Engineer: The target is a DUF3892 domain-containing protein from unclassified Nitrososphaerota.

Target sequence: MGEKWADYLVSAVEYGPGRRIERVMQHEDTGGELGEGTVIDRSTLASNISRGVRYATVFDASSKWRLGEAIRCHRVGSGNAIRTDENRAEYDHLGMLPELK

Starting nanobody, numbered sequentially: QVQLQESGGGLVQAGGSLRVSCAASGRTSSIYIMAWFRQAPGKEREFLAAMSKAGTTKYGDSVRGRFTISRDYAKNSVDLQLDGLRPEDTAVYYCAALTEELYNIKEEDFDYWGQGTQVTVSS

Structure prediction before any mutation:
Amino acid sequence: MGEKWADYLVSAVEYGPGRRIERVMQHEDTGGELGEGTVIDRSTLASNISRGVRYATVFDASSKWRLGEAIRCHRVGSGNAIRTDENRAEYDHLGMLPELK
Amino acid sequence: QVQLQESGGGLVQAGGSLRVSCAASGRTSSIYIMAWFRQAPGKEREFLAAMSKAGTTKYGDSVRGRFTISRDYAKNSVDLQLDGLRPEDTAVYYCAALTEELYNIKEEDFDYWGQGTQVTVSS
């Protein structure tokens, strides 16, 4: 199938203090198999989402990838939170992605 | 067990519109992806659109911009709005459900299928 779920897919995340994303592993969604990823930092991720780039999570499950949820960026408190759910909490949350590294 | 029932098919003139609906019953909490396919006589089944449980969508290349998948949470149905219909859109339209959150979905991955609803587009 030639169409895609998102522009990029996130397969792993590194959280820092306060459950703030430091880095994520992203992959271009080509509509095919998941290729090699690229690590980007939180500011790049947030900027891309604010510009309308579509992001979703993916999970490796026994030699196949499972589709996760759309990643959104919301204004909260003095900044923003990057999350896959509708929770307005002030910390980031991309579900149960594996640790990057 | 999941059961799927399509409705809304019929006869429509070229350029017209039609809305097909897929109602799911049974263990619907196990459904992670709902999709629409179609099959014209003598042709292979063709992917049209899919929607994940979280509302993320994808469309087949041949129908991009003309068909829109949407969900009615109150009716627990997934609908496909068919706009700009052409005679070559004549087919049986099938709803399918996948009980796994697969990223790379293929026709053979779908666990449950409806019986189909006929859409006929006259010239």
């Amino acid at each position: 199938m030639g169409e895609k779920w998102a522009d990029y897919l996130v397969s792993a995340v590194e959280y820092g203090p306060g459950r703030r994303i430091e880095r994520v592993m992203q992959h271009e969604d080509t509509g095919g198999e998941l290729g090699e990823g690229t690590v980007i930092d939180r500011s790049t991720l947030a900027s891309n989402i604010s510009r309308g780039v579509r992001y979703a999570t993916v999970f490796d499950a026994s030699s196949k990838w499972r589709l996760g949820e759309a990643i959104r960026c919301h204004r909260v408190g003095s900044g923003n939170a990057i999350r896959t759910d509708e929770n307005r909490a002030e910390y980031d949350h991309l579900g149960m992605l594996p640790e990057l590294k | 067990q999941v059961q799927l029932q399509e409705s809304g098919g019929g006869l429509v003139q070229a350029g017209g519109s039609l809305r097909v609906s897929c109602a799911a019953s049974g263990r619907t909490s196990s459904i992670y992806i709902m999709a629409w396919f179609r099959q014209a006589p003598g042709k292979e089944r063709e992917f049209l659109a899919a929607m994940s449980k979280a509302g993320t969508t994808k469309y087949g290349d041949s129908v991009r911009g003309r068909f829109t998948i949407s969900r009615d949470y109150a009716k627990n149905s997934v609908d496909l709005q068919l706009d700009g219909l052409r005679p070559e859109d004549t087919a049986v339209y099938y709803c399918a459900a996948l009980t796994e959150e697969l990223y790379n979905i293929k026709e053979e991955d779908f666990d449950y299928w409806g019986q189909g609803t006929q859409v006929t587009v006259s010239s």

All structures and binding outcomes here are predictions, with no measurements behind them.

The first candidate is T57P/L102N. Binder T57 in CDR2 grazes target K4 and W5, and L102 in CDR3 grazes target K64, W65 and L67. What do you predict for complex formation?

Analyst: It is predicted to be strongly disfavoured, with no reliable pose, so the starting nanobody remains the working design. Proline may strain the CDR2 backbone, or asparagine may be too polar at 102.

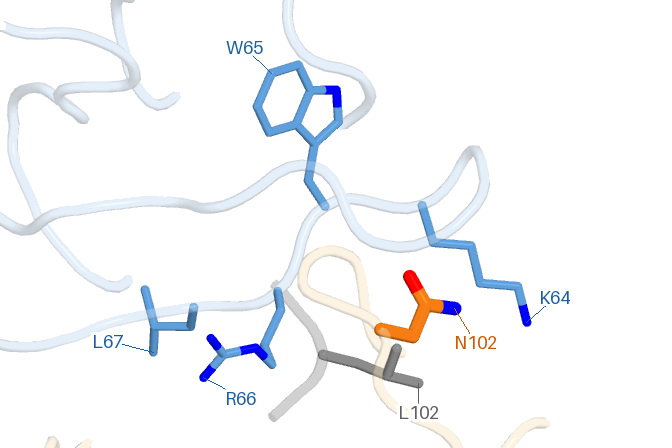
L102N beside target K64, W65, R66 and L67, with the old side chain gray, the new one orange and target residues blue. Each close-up shows one of several predicted models, with close polar atoms joined by dashes; a bond that most other predictions lack is treated as absent in the text.

Engineer: In A54S/N104L, binder A54 in CDR2 rests on target E69, and N104 in CDR3 brushes target G31, G32 and E33. Is affinity expected to increase?

Analyst: Yes, an increase is expected, and both changes enter the working design. S54 stays on E69, while L104 settles against G32 and E33. Glycine leaves its backbone exposed for a leucine to cover, which may explain the gain, though serine could contribute.

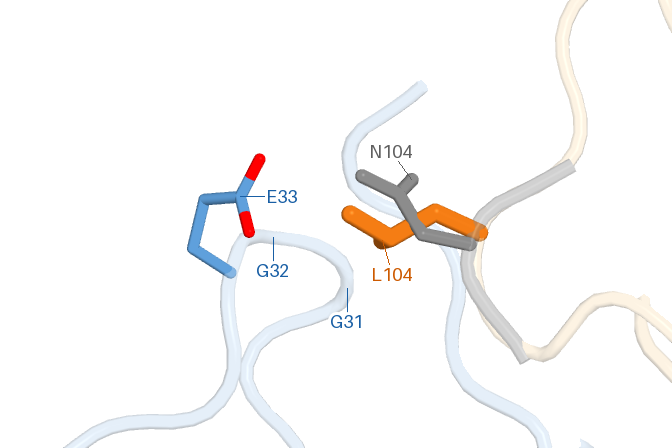
N104L beside target G31, G32 and E33.

Engineer: Binder T56 in CDR2 and I105 in CDR3 both lie against target W5. Is binding diminished in the T56R/I105L variant?

Analyst: Yes, predicted binding is diminished, so neither is kept. Both still touch W5, and R56 adds contact with target L67 and a hydrogen bond to the G68 backbone. Binder L102 reaches target K64. However, binder K58 leaves target E3 and binder E101 loses its salt bridge to target R66, which may outweigh those gains.

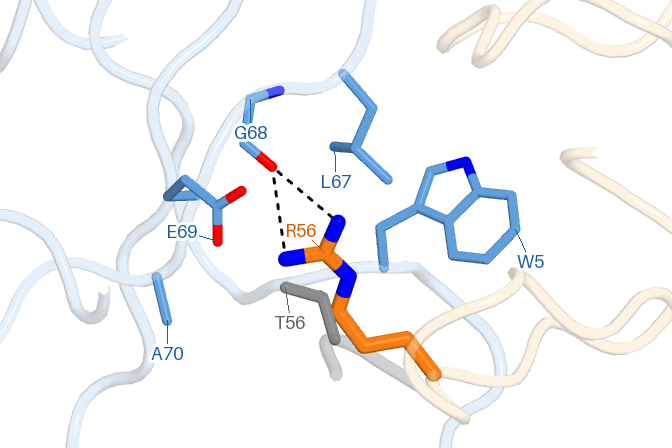
T56R with target W5, L67, G68, E69 and A70.

Engineer: Next is L102N/Y103H. Binder L102 skims target W5 and K64 through L67. Y103, also in CDR3, nestles among target W5, L9, D29, L34, V58 and W65, hydrogen-bonding to D29 and the backbones of W5, G32 and W65. Keep, cut, or indifferent?

Analyst: Cut; predicted binding is far worse, and no dependable complex emerges. Histidine is smaller and more polar than tyrosine, so it may fill that largely hydrophobic pocket poorly. But L102N also appeared in the earlier collapse and could be responsible.

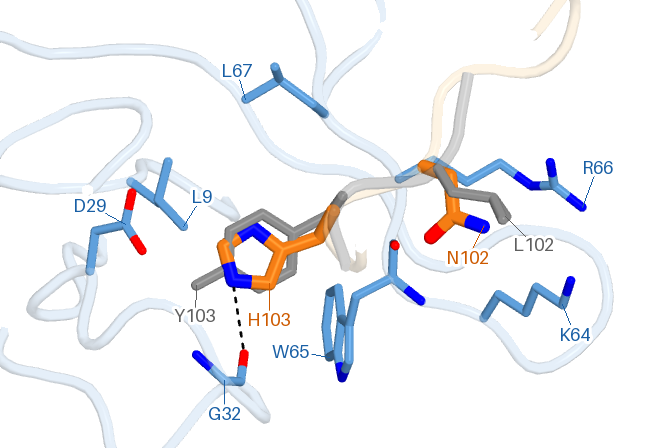
Y103H and L102N with target L9, D29, G32 and K64 through L67.

Engineer: With L102I/L104V, binder L102 starts from the same light contacts, and L104 from its seat on target G32 and E33. What happens to complex formation?

Analyst: It is predicted to be heavily disfavoured, with no trustworthy pose, so both leucines stay. The replacements branch at the beta carbon, which might hinder the backbone shape on either side of binder Y103.

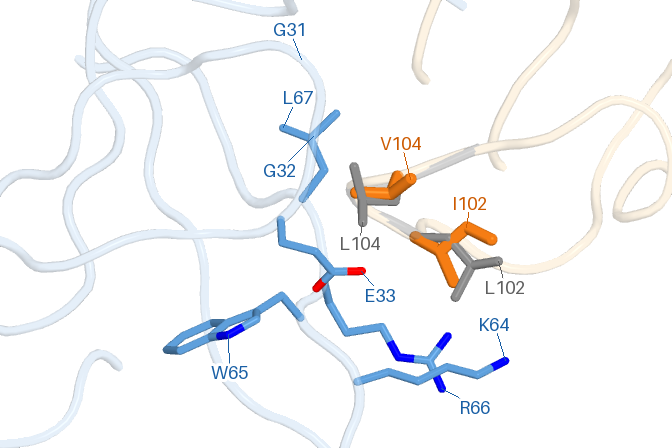
L102I and L104V with target G31 through E33 and K64 through L67.

Engineer: In CDR2, binder A50 presses on target W5, and S52 lightly touches target W5 and L67. Should A50G/S52G raise affinity?

Analyst: No; a decrease is expected, and the pair is dropped. Both glycines only graze W5, and the salt bridge from binder E101 to target R66 disappears. Removing the side chains probably reduces support for the tryptophan and loosens CDR2.

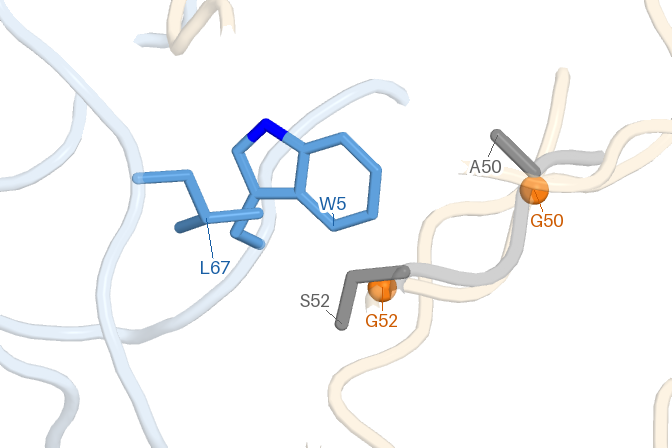
S52G and A50G near target W5 and L67.

Engineer: Consider Y59G/Y103F. Binder Y59 in CDR2 hardly meets target E3, while Y103 fills its pocket and hydrogen-bonds to target D29 and G32. Is binding diminished?

Analyst: No, predicted binding is about the same, and the working design stands. G59 skims target E3 and K4. F103 loses the bonds to D29 and G32 but retains the packing and both backbone bonds, and adds target R66. The ring apparently matters more than its hydroxyl.

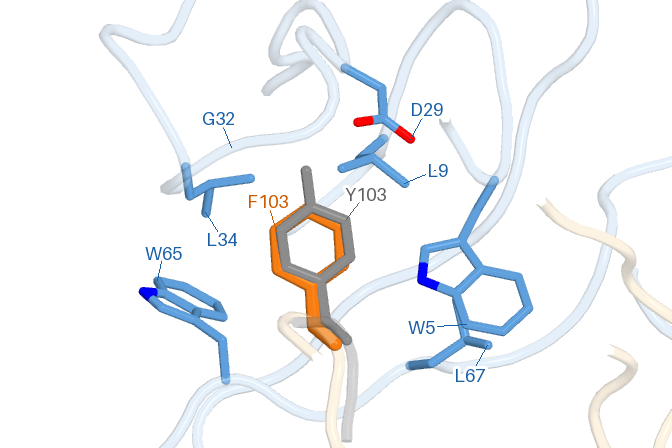
Y103F among target W5, L9, D29, G32, L34, W65 and L67.

Engineer: Binder E101 in CDR3 forms a salt bridge with target R66 and a backbone bond with target L67, and I105 touches target W5. What is your call on E101W/I105W?

Analyst: Cut; modelled binding worsens sharply, leaving no credible pose. The salt bridge becomes impossible, and two bulky indoles may crowd CDR3, though their effects cannot be separated.

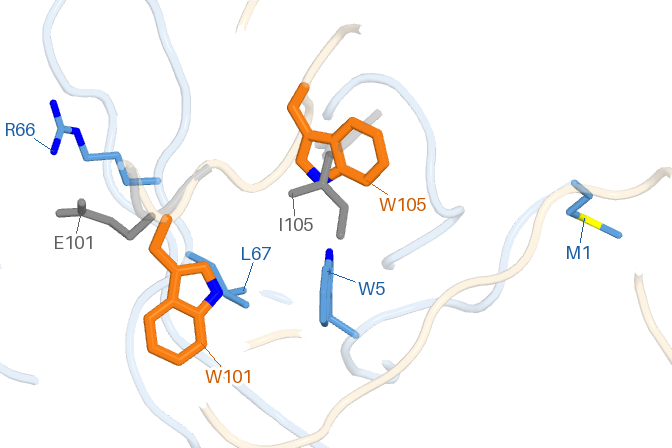
E101W and I105W with target M1, W5, R66 and L67.

Engineer: For I33L/Y59N, binder I33 in CDR1 leans on target W5, and Y59 is only just in reach of target E3. What do you predict?

Analyst: Complex formation is predicted to be strongly disfavoured, without a settled pose, so both are discarded. Since 59 tolerated glycine, I suspect that isoleucine's shape matters against W5, but asparagine is not cleared.

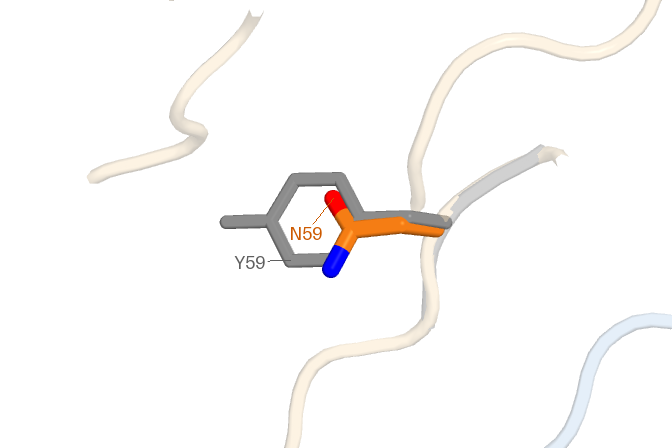
Y59N laid onto the earlier design's pose, with no target residue close enough to draw.

Engineer: Binder A50 and I105 both contact target W5. Is A50W/I105F expected to increase affinity?

Analyst: No; a decrease is expected, so neither carries forward. The pose shifts: W50 meets target G2 and E3, while F105 meets target M1 and G2 and bonds to the M1 backbone. Binder I33 and T56 also lose W5, with T56 moving to E3. The large rings seem to push the binder off the tryptophan.

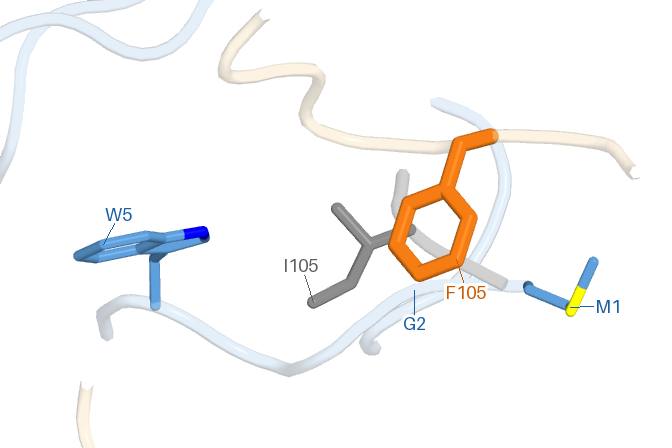
I105F with target M1, G2 and W5.

Engineer: Now T56L/E101R. Binder T56 touches only target W5, and E101 pairs with target R66 and the L67 backbone. Does binding diminish?

Analyst: No; it is predicted to be greatly enhanced, and both changes join the working design. L56 spans target W5, A56, L67, E69 and A70. R101 trades R66 for a salt bridge with target E69 and hydrogen-bonds to the L67 backbone. Leucine covering that mostly nonpolar patch is a plausible cause, although the new charge pair may also help.

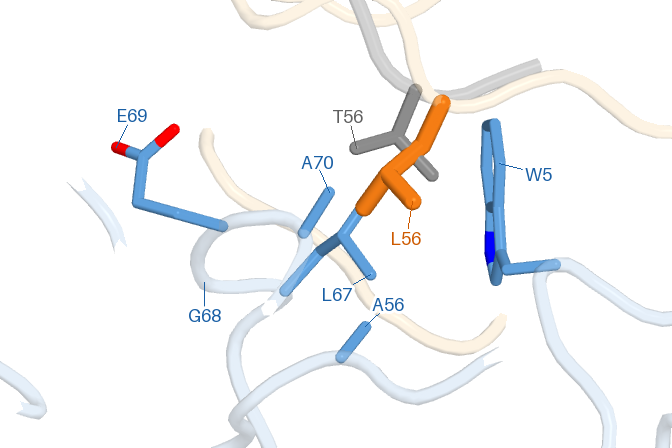
T56L among target W5, A56 and L67 through A70.

Engineer: In K58Y/Y103W, binder K58 in CDR2 lies along target E3 and W5, and Y103 occupies the pocket by target L9, L34 and V58. Keep, cut, or indifferent?

Analyst: Cut; computed binding is much worse. Y58 adds target K4 but removes a positive charge near E3. W103 still bonds to target D29 and W5, yet loses its packing on W5 and V58 and its backbone bond to W65. Binder L56, L104 and I105 lose contacts too. The indole may be too large to seat properly.

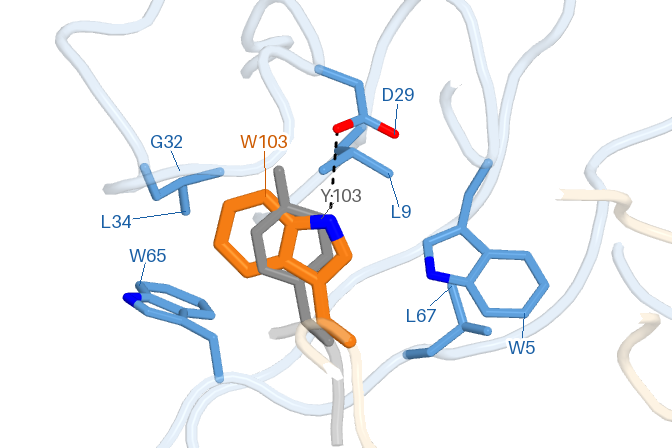
Y103W among target W5, L9, D29, G32, L34, W65 and L67.

Engineer: Binder T99 in CDR3 has no lasting target contact, while R101 engages target E69 and the L67 backbone. How does T99N/R101D affect complex formation?

Analyst: It is predicted to be favoured, and the working design takes both. N99 also makes no steady contact. D101 restores the salt bridge to target R66 and the backbone pairing with L67. Binder E100 switches from target R66 to K64, and L102 meets K64, though I105 leaves target W5. Two acids matched to two basic residues may suit this strand, but N99 could help indirectly.

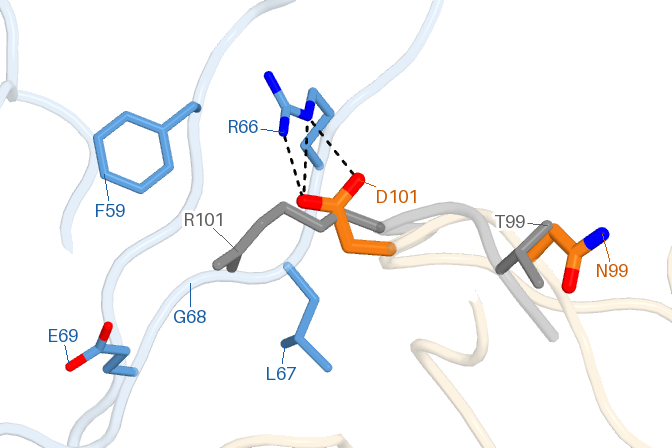
R101D and T99N with target F59 and R66 through E69.

Engineer: Binder S54 sits on target E69, and L102 now rests on target K64. Would you expect higher affinity from S54F/L102A?

Analyst: No; essentially no change is expected, so the working design stays. F54 still touches E69, A102 merely brushes target W65 and L67, and binder Y103 loses target V58. Unless the changes offset each other, neither position needs a particular size, and the earlier failures involving 102 probably reflect something other than lost bulk.

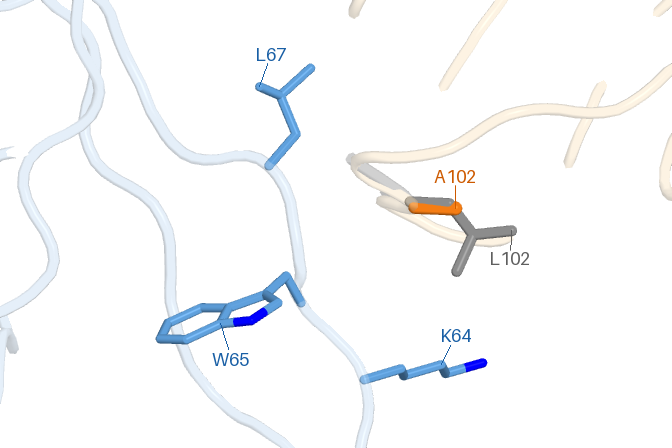
L102A near target K64, W65 and L67.

Engineer: Take I33W/L104H, where binder I33 contacts target W5 and L104 covers target G32 and E33. Is binding diminished?

Analyst: Yes, severely in the prediction, and both are rejected. W33 moves from W5 to target L67, while H104 exchanges its packing for a hydrogen bond to the target G31 backbone. Binder E100 swings from target K64 to R66. Two lost packing contacts probably cost more than the new ones repay.

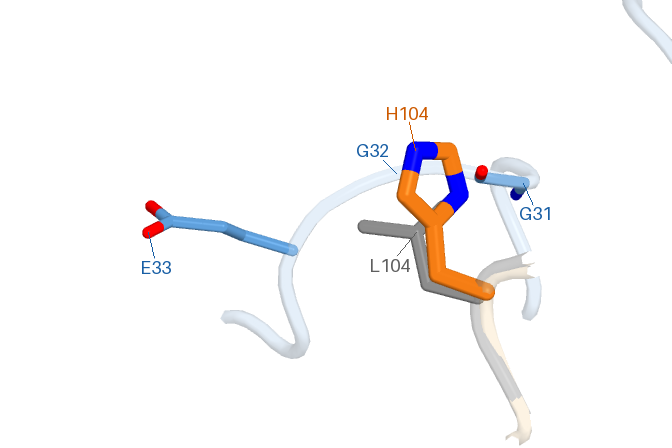
L104H beside target G31, G32 and E33.

Engineer: Binder K58 touches target E3 and W5, and D101 holds target R66 and the L67 backbone. Your call on K58R/D101E?

Analyst: Cut; predicted binding worsens. R58 adds target K4 and hydrogen bonds to the target E3 and G31 backbones, while E101 makes the same contacts as aspartate. Both charges are preserved, and the contacts do not explain the decline.

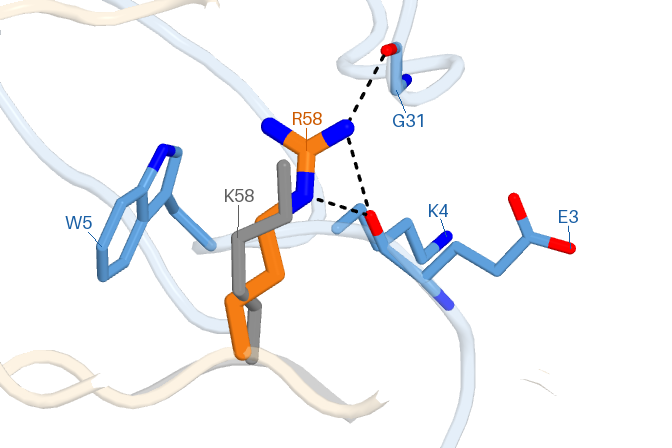
K58R with target E3, K4, W5 and G31.

Engineer: In S54T/K58N, binder S54 starts against target E69, and K58 against target E3 and W5. What is the predicted effect on complex formation?

Analyst: It is predicted to be roughly unaffected, so neither is adopted. T54 keeps E69 and bonds to the target G68 backbone. N58 keeps W5 but trades E3 for target K4, bonding to its backbone. A positive charge at 58 therefore seems dispensable.

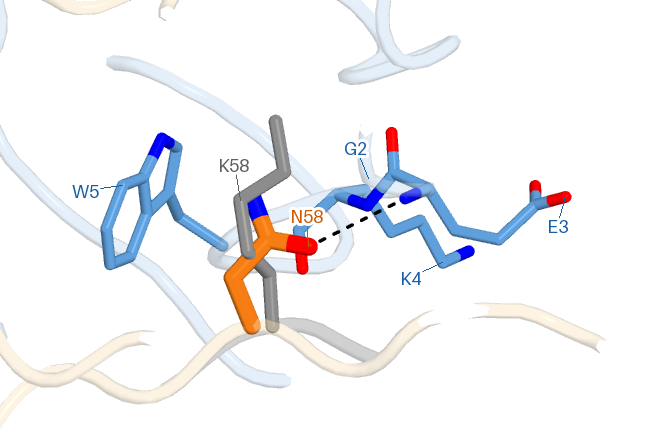
K58N with target G2, E3, K4 and W5.

Engineer: Which design is best overall?

Analyst: The one carrying A54S/T56L/T99N/E101D/N104L. It is predicted to bind far better than the start, with a confidently modelled interface.

Final sequence: QVQLQESGGGLVQAGGSLRVSCAASGRTSSIYIMAWFRQAPGKEREFLAAMSKSGLTKYGDSVRGRFTISRDYAKNSVDLQLDGLRPEDTAVYYCAALNEDLYLIKEEDFDYWGQGTQVTVSS

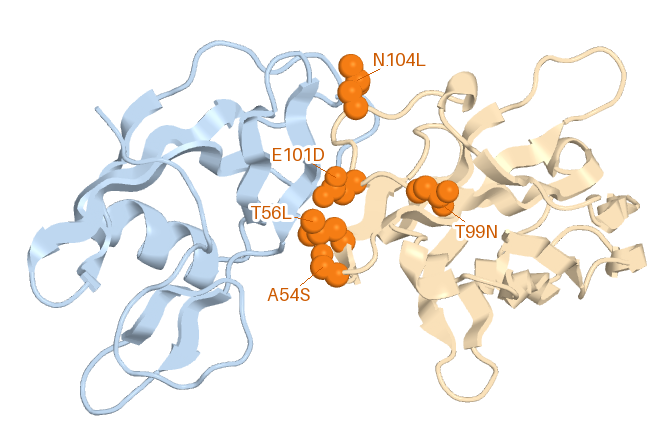
The final complex, with the target pale blue, the binder pale orange and side chains that differ from the start as orange spheres.

Engineer: What does this target want from a binder?

Analyst: The predictions favour enclosing target W5 with binder I33, a small A50, L56 and K58, with L56 also covering the patch around target L67 and A70. Binder 103 needs a tyrosine or phenylalanine ring in the pocket by target L9, L34 and W65. Beside it, leucine at 104 suits target G32 and E33. Acids at binder 100 and 101 complement target K64 and R66, with aspartate at 101 in the best design, although arginine there can reach target E69 instead. Binder 54 is permissive, and 58 accepts asparagine.

The predictions argue against bulky aromatics at binder 33, 50, 101 and 105, histidine or tryptophan at 103, glycines at 50 and 52, and asparagine or isoleucine at 102. Every change came paired with another, so these preferences remain inferences.